Mutating a nanobody against an archaeal Alba-like protein

The binder covers one helical face of the target, along with nearby strands and loops and the N-terminal segment. The target is a DNA/RNA-binding protein Alba-like domain-containing protein from Archaea, and the binder is a 119-residue nanobody. All structures and effects on binding here are computed estimates, not measured results.

Target sequence: MQFTTQNAPEVMIKARGKFIARAVDVAEVASKRFLENNVEVKNLKIDSEEFENKEGKKVRVSTIEITLAKK

Starting nanobody: QWQLVESGGGLVQAGGSLRLSCTASGFTSPMILTGWYRQTAGNEREWVAFIFYDGSANYADSVKGRFTISRDNAKNTVYLQMNSLKPEDTAVYYCATIAFVRGRADDYWGQGTPVTVSS

This is the structural model for those sequences.
């Protein structure tokens, strides 16, 4: 799970595979409880990635990018 | 059992500085998103600054340029360096974090540390 700051005040949470649920949990707690009057989920991007595993086979995993922005 | 331990509050003259600390223990994850809030008498609690695990930081307009939030992942600690303090910064400051306990994300709050800025 990865966090980045873009043009302030936006922050992006990136996750893939089994970590997508955790990214959604963090975004939900942040926007609804922790920073509820200050940030919102501005954008969701759902996609996938392909890479080769250690056996040389191509695998495909789901990805999510969640953008939190100041209201 | 989890704990957030706040320290560094106190009385300081205007123009002075304080460094608040928030140390976490008993969570099953690092502090993912950690922030400082403050509350003055008669007002709702306001957000001051927050920092993500990767060190990305954001600030309320009222404190930009004066306050710096940082983290030391090895010590599981988040700091708020408060410089050029004004009487308007007088408040109870709360550390709060998003973390996992047994696979569930939630927000966790400290008890607050008072800061008084005298003129």
């Amino acid at each position: 799970m990865q966090f980045t700051t873009q043009n302030a005040p936006e922050v992006m949470i990136k996750a893939r595979g089994k970590f997508i649920a955790r990214a959604v949990d963090v975004a939900e707690v942040a926007s609804k409880r922790f920073l509820e009057n200050n940030v919102e989920v501005k954008n969701l991007k759902i996609d996938s990635e392909e890479f080769e595993n250690k056996e040389g086979k191509k695998v495909r995993v789901s990805t999510i990018e969640i953008t939190l922005a100041k209201k | 059992q989890w704990q957030l331990v706040e320290s560094g509050g106190g009385l300081v003259q205007a123009g002075g500085s304080l460094r608040l600390s928030c140390t976490a223990s008993g969570f099953t994850s690092p502090m993912i998103l950690t922030g400082w809030y403050r509350q003055t008498a008669g007002n709702e609690r306001e957000w001051v600054a927050f920092i993500f695990y990767d060190g990305s930081a954001n600030y309320a307009d009222s404190v930009k340029g004066r306050f710096t939030i940082s983290r030391d992942n090895a010590k599981n600690t988040v700091y708020l360096q408060m410089n050029s303090l004004k009487p308007e910064d007088t408040a109870v400051y709360y550390c709060a974090t998003i973390a996992f306990v047994r696979g569930r994300a939630d927000d966790y709050w400290g008890q607050g540390t008072p800061v008084t800025v005298s003129s």

Numbering runs sequentially along each chain and follows no antibody scheme. At the start, binder Leu33, Tyr37, Ala96 and Ile98 gather around target Phe34, while binder Asp106 and Asp107 form salt bridges with target Arg33. Each step mutates the running best, initially the starting nanobody, and only improvements are carried forward.

Basically, p.Ser56Thr with p.Ile98Lys pushes predicted binding downward. Binder Ser56 hydrogen-bonds to target Thr5, and binder Ile98 lies against target Val26, Val29, Ala30 and Phe34. The variant cannot be placed reliably. Burying a charge in that greasy patch is a plausible cause, though neither mutation is tested alone.

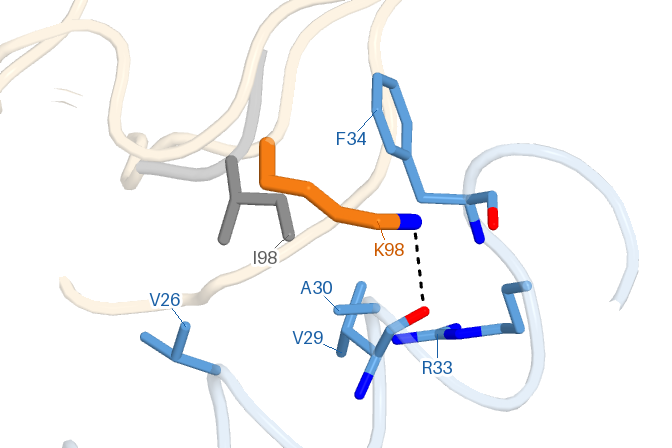
Binder p.Ile98Lys, old side chain gray and new orange, with target Val26, Val29, Ala30 and Phe34 in blue. Each close-up shows one of several predicted models, with close polar atoms joined by dashes; some don't hold up in repeat predictions, and the text doesn't count them.

For p.Leu33Lys with p.Ala105Asn, predicted binding to the target is lower. The original leucine touches target Phe34 and the alanine target Asp25, while the variant has no dependable binding geometry. Lysine may be a poor substitute for a hydrophobic neighbor of the target ring.

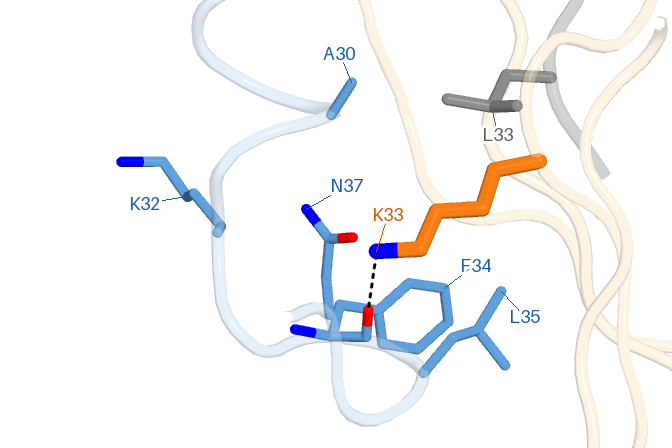
Binder p.Leu33Lys with target Ala30, Phe34 and Leu35.

Versus the running best, the p.Ile32Glu variant is predicted to bind about equally well, and is not kept. Isoleucine rests on target Phe3 and Val26, whereas glutamate only grazes these and Met1. Binder Trp47 also loses target Leu35. The position seems to tolerate a charge.

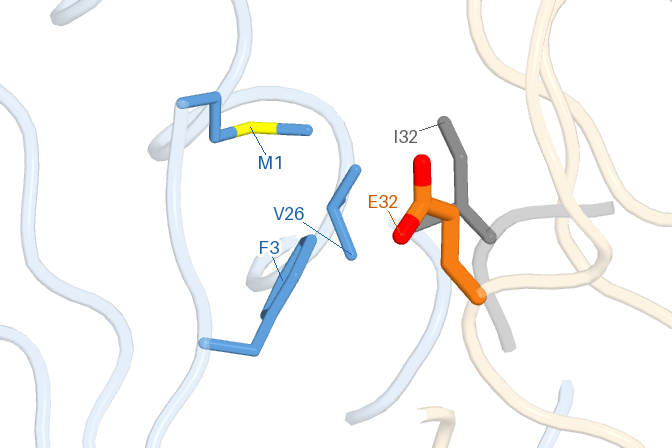
Binder p.Ile32Glu with target Met1, Phe3 and Val26.

The p.Leu33Phe form is expected to grip the target about as tightly, and is set aside. The larger ring keeps target Phe34 and adds Val11, Val26, Ala30 and Leu68, so broader contact does not necessarily make a better design.

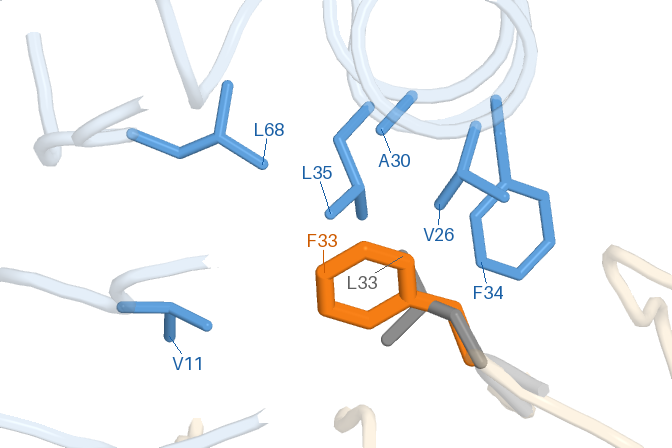
Binder p.Leu33Phe with target Val11, Val26, Ala30, Phe34 and Leu68.

Probably, p.Asn58Leu with p.Thr97Tyr leaves the modelled binder holding less tightly. The asparagine skims target Thr5, Pro9 and Val11, and the threonine skims target Phe34. The variant's placement is uncertain, and such light contacts do not explain the loss.

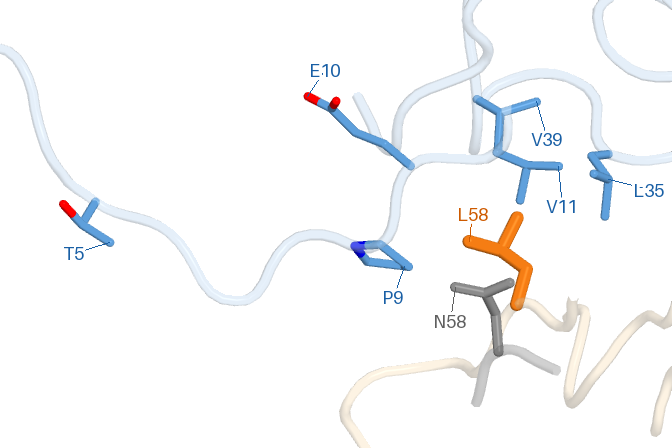
Binder p.Asn58Leu with target Thr5, Pro9 and Val11.

In the next step, p.Arg104Pro pushes predicted binding upward and joins the running best. Arginine has no lasting contact, and proline only brushes target Asp25. Elsewhere, binder Ala105 gains target Val26, and binder Lys64 nears the like-charged target Lys70. Proline restricts the backbone, so it may help by shaping CDR3.

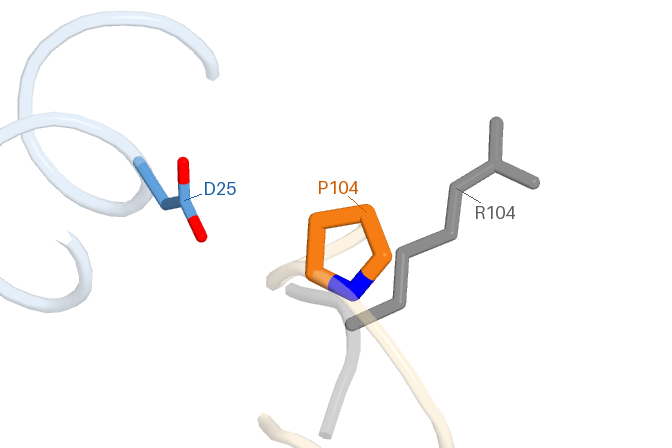
Binder p.Arg104Pro with target Asp25.

For p.Thr97Val with p.Phe100Trp, predicted binding is far lower. The threonine is only marginally in touch with target Phe34, but the phenylalanine sits against target Arg22 and Val26. No trustworthy complex emerges. Tryptophan may be too bulky there, or the threonine hydroxyl may support the loop.

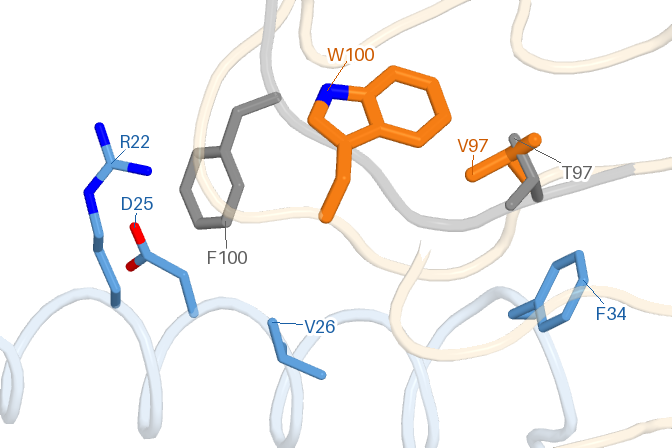
Binder p.Phe100Trp and p.Thr97Val, laid onto the earlier design's pose, with target Arg22, Asp25, Val26 and Phe34.

Versus the running best, the variant with p.Asp54Val and p.Ala105Tyr is predicted to be the weaker binder. The aspartate contacts target Phe3. The alanine nestles against target Asp25 and Val26, its backbone hydrogen-bonded to the former. The variant's contacts are unresolved, but so close an approach may leave no room for tyrosine.

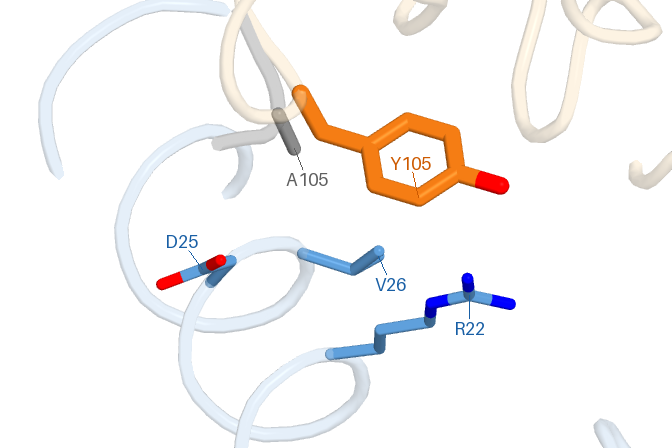
Binder p.Ala105Tyr with target Arg22, Asp25 and Val26.

The form with p.Tyr53Phe and p.Tyr59Asn is computed to grip about as tightly, and is not retained. Binder position 53 lets go of target Phe3, and position 59 loses a faint touch on target Lys70, while binder Leu33 gains target Ala30. Neither tyrosine appears essential.

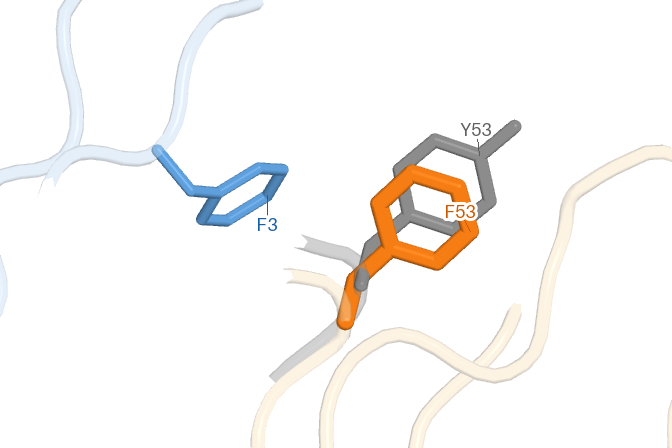
Binder p.Tyr53Phe with target Phe3.

By prediction, p.Phe100Leu leaves the nanobody binding less tightly. Leucine keeps target Arg22 but not Val26, and binder Ala105 stops packing against target Asp25 and Val26. In this background, a looser CDR3 may outweigh binder Ser56 settling onto target Thr5 and binder Lys64 leaving target Lys70.

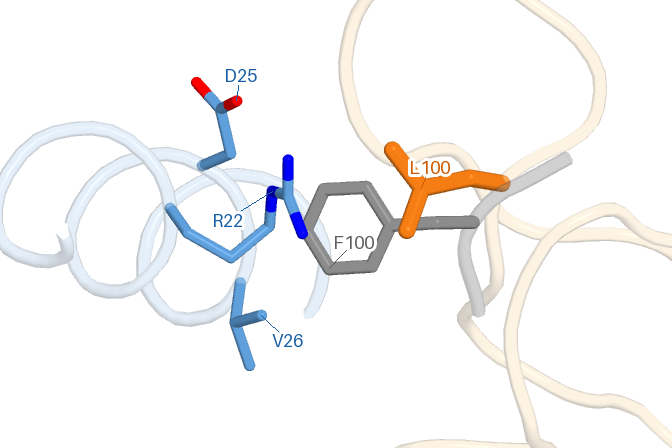
Binder p.Phe100Leu with target Arg22, Asp25 and Val26.

Basically, p.Asp54Asn with p.Pro104Tyr pushes computed binding downward. Binder position 54 trades target Phe3 for glancing contact with Thr4 and Thr5, and the tyrosine finds no stable partner where proline brushes target Asp25. Although binder Asp107 gains target Phe34, removing the helpful proline plausibly costs more.

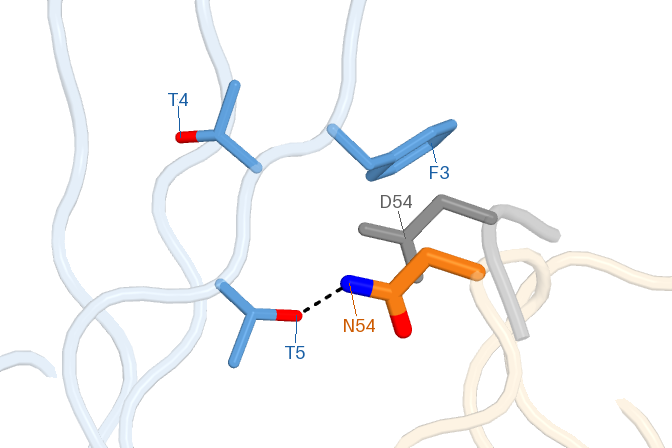
Binder p.Asp54Asn with target Phe3, Thr4 and Thr5.

For p.Phe50Asp with p.Tyr53Val, expected binding is lower. The phenylalanine covers target Leu35 and Val39, and the tyrosine meets target Phe3. The variant does not dock convincingly, perhaps because a carboxylate is costly to bury against aliphatic side chains.

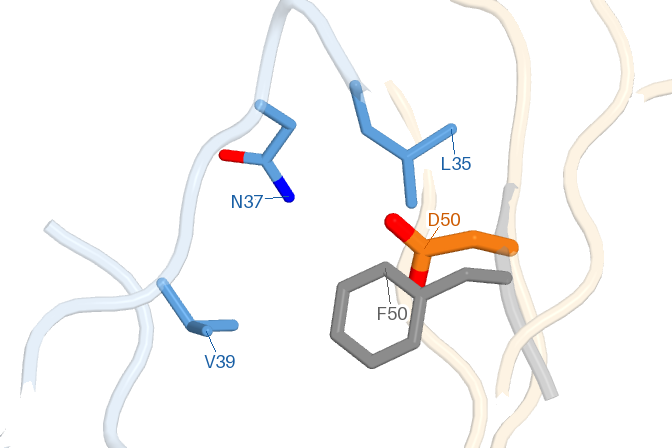
Binder p.Phe50Asp with target Leu35, Asn37 and Val39.

Versus the running best, the variant with p.Tyr59Glu and p.Thr97Tyr is modelled as the weaker binder. The old residues merely graze target Lys70 and Phe34, respectively, and the new ones cannot be located with confidence. Every variant replacing binder Thr97 fares worse, hinting at a structural role, though each carries a second mutation.

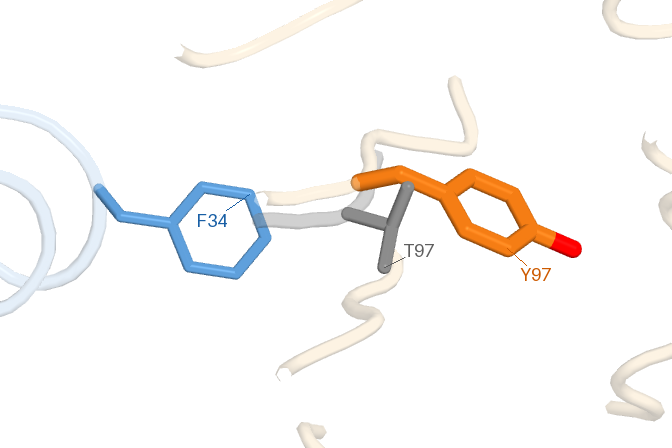
Binder p.Thr97Tyr with target Phe34.

The form with p.Phe52Leu and p.Phe100Tyr is predicted to grip less tightly. Leucine keeps target Val11 but exchanges Leu68 for Phe3, and binder Phe50 also reaches target Val11. Tyrosine keeps target Arg22 and hydrogen-bonds to Asp25, but both it and binder Ala105 lose target Val26. The new contacts apparently do not repay the lost ones.

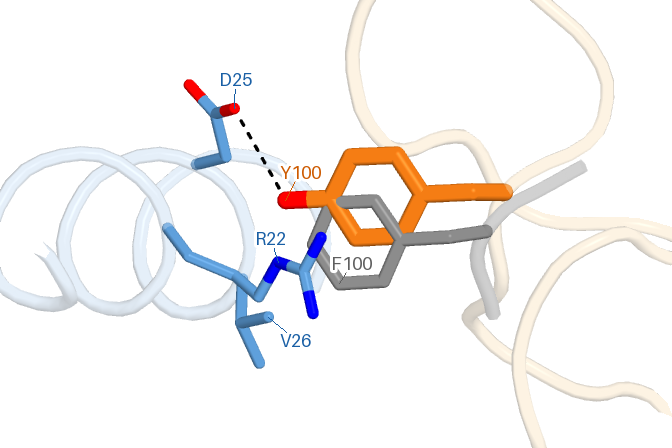
Binder p.Phe100Tyr with target Arg22, Asp25 and Val26.

Probably, p.Ser56Phe with p.Tyr59Trp leaves the modelled binder less tightly bound. The serine's hydrogen bond to target Thr5 gives way to a ring lying on target Pro9, Glu10 and Val11, while tryptophan loses the slight touch on target Lys70. Added bulk may be a poor trade for that polar bond.

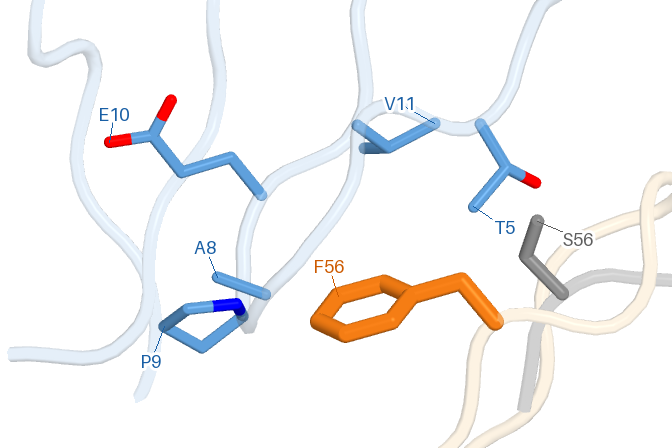
Binder p.Ser56Phe with target Thr5, Pro9, Glu10 and Val11.

Together, p.Asp54Asn and p.Asp107Leu push predicted binding upward, and both are kept. Binder position 54 stays on target Phe3. Binder Asp107, by now without its salt bridge, rests on target Val29, whereas leucine turns to target Phe34. Binder Leu33 also gains target Ala30. Fuller hydrophobic cover of the helix may explain the gain, but the two mutations' shares are unknown.

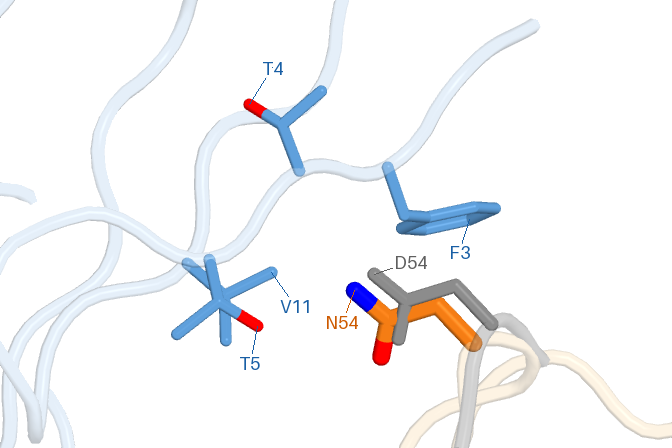
Binder p.Asp54Asn with target Phe3, Thr4, Thr5 and Val11.

For p.Phe52Tyr, computed binding is higher, and the mutation is carried forward. Both rings lie against target Val11 and Leu68, so the contacts do not reveal why the added hydroxyl helps.

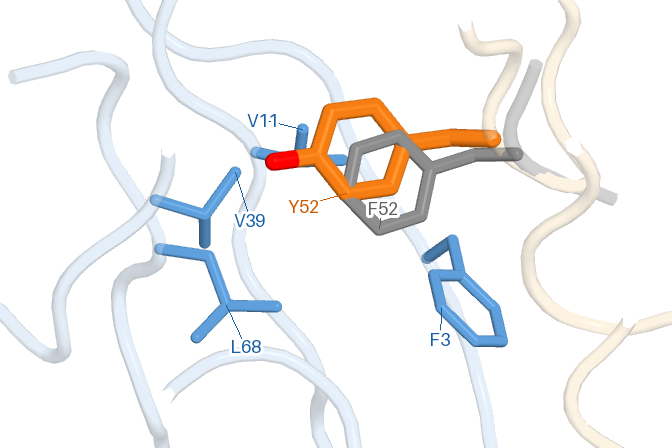
Binder p.Phe52Tyr with target Phe3, Val11, Val39 and Leu68.

Versus the running best, the variant with p.Ile32Glu and p.Tyr53Val is predicted to be the stronger binder, and replaces it. Glutamate preserves contact with target Met1, Phe3 and Val26, valine stays on target Phe3, and binder Trp47 picks up target Leu35. Since glutamate alone is neutral in an earlier step, the benefit may come from valine, the pairing or the changed background.

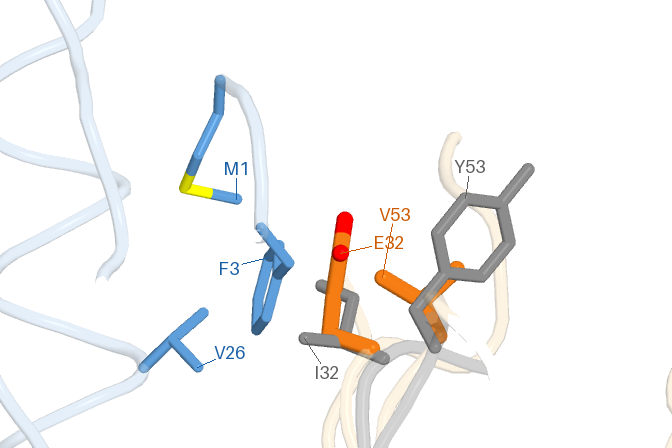
Binder p.Ile32Glu and p.Tyr53Val with target Met1, Phe3 and Val26.

The form with p.Asn58Ser and p.Phe100Val is expected to grip more tightly, and becomes the running best. Binder position 58 shifts from target Pro9 to Lys70, which loses its hydrogen bond with the backbone of binder Tyr59. Valine retains target Arg22, but it and binder Ala105 lose target Val26. Leucine at binder position 100 sheds similar contacts and fares worse, so they do not explain this gain.

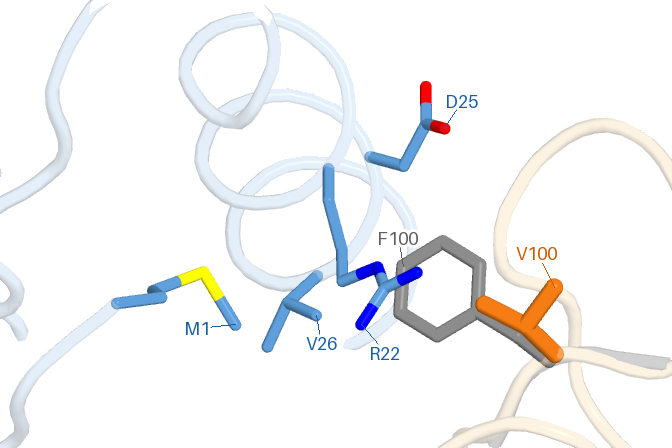
Binder p.Phe100Val with target Met1, Arg22, Asp25 and Val26.

This design is the overall best, with a confidently modelled interface and far better predicted binding than the start. It carries p.Ile32Glu, p.Phe52Tyr, p.Tyr53Val, p.Asp54Asn, p.Asn58Ser, p.Phe100Val, p.Arg104Pro and p.Asp107Leu.

Final nanobody: QWQLVESGGGLVQAGGSLRLSCTASGFTSPMELTGWYRQTAGNEREWVAFIYVNGSASYADSVKGRFTISRDNAKNTVYLQMNSLKPEDTAVYYCATIAVVRGPADLYWGQGTPVTVSS

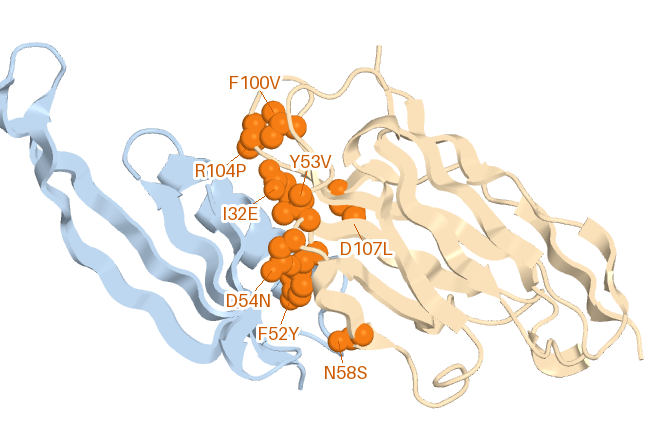
The whole final complex, target pale blue and binder pale orange, with side chains that differ from the start as orange spheres.

The predictions favor a hydrophobic collar around target Phe34, built from binder Leu33, Tyr37, Ala96, Ile98, Leu107 and Trp109, with the tyrosine also hydrogen-bonding to the target backbone. Beside it they favor aromatics: binder Trp47 and Phe50 on target Leu35, and binder Tyr52 on target Val11 and Leu68. Target Phe3 accepts mixed company in binder Glu32, Val53 and Asn54. Polar anchors join binder Asn54 to target Thr5 and the Phe3 backbone, binder Asp106 to target Arg33, and the backbone of the small binder Ala105 to target Asp25, with proline preferred just before that alanine.

Judging from paired mutations, the predictions disfavor charges at binder positions 33, 50 and 98, bulky rings at 56 and 105, and replacement of Thr97. Binder position 100 follows no simple size rule: phenylalanine serves, as does valine alongside Ser58, while variants with leucine, tyrosine or tryptophan there are all predicted to bind more weakly.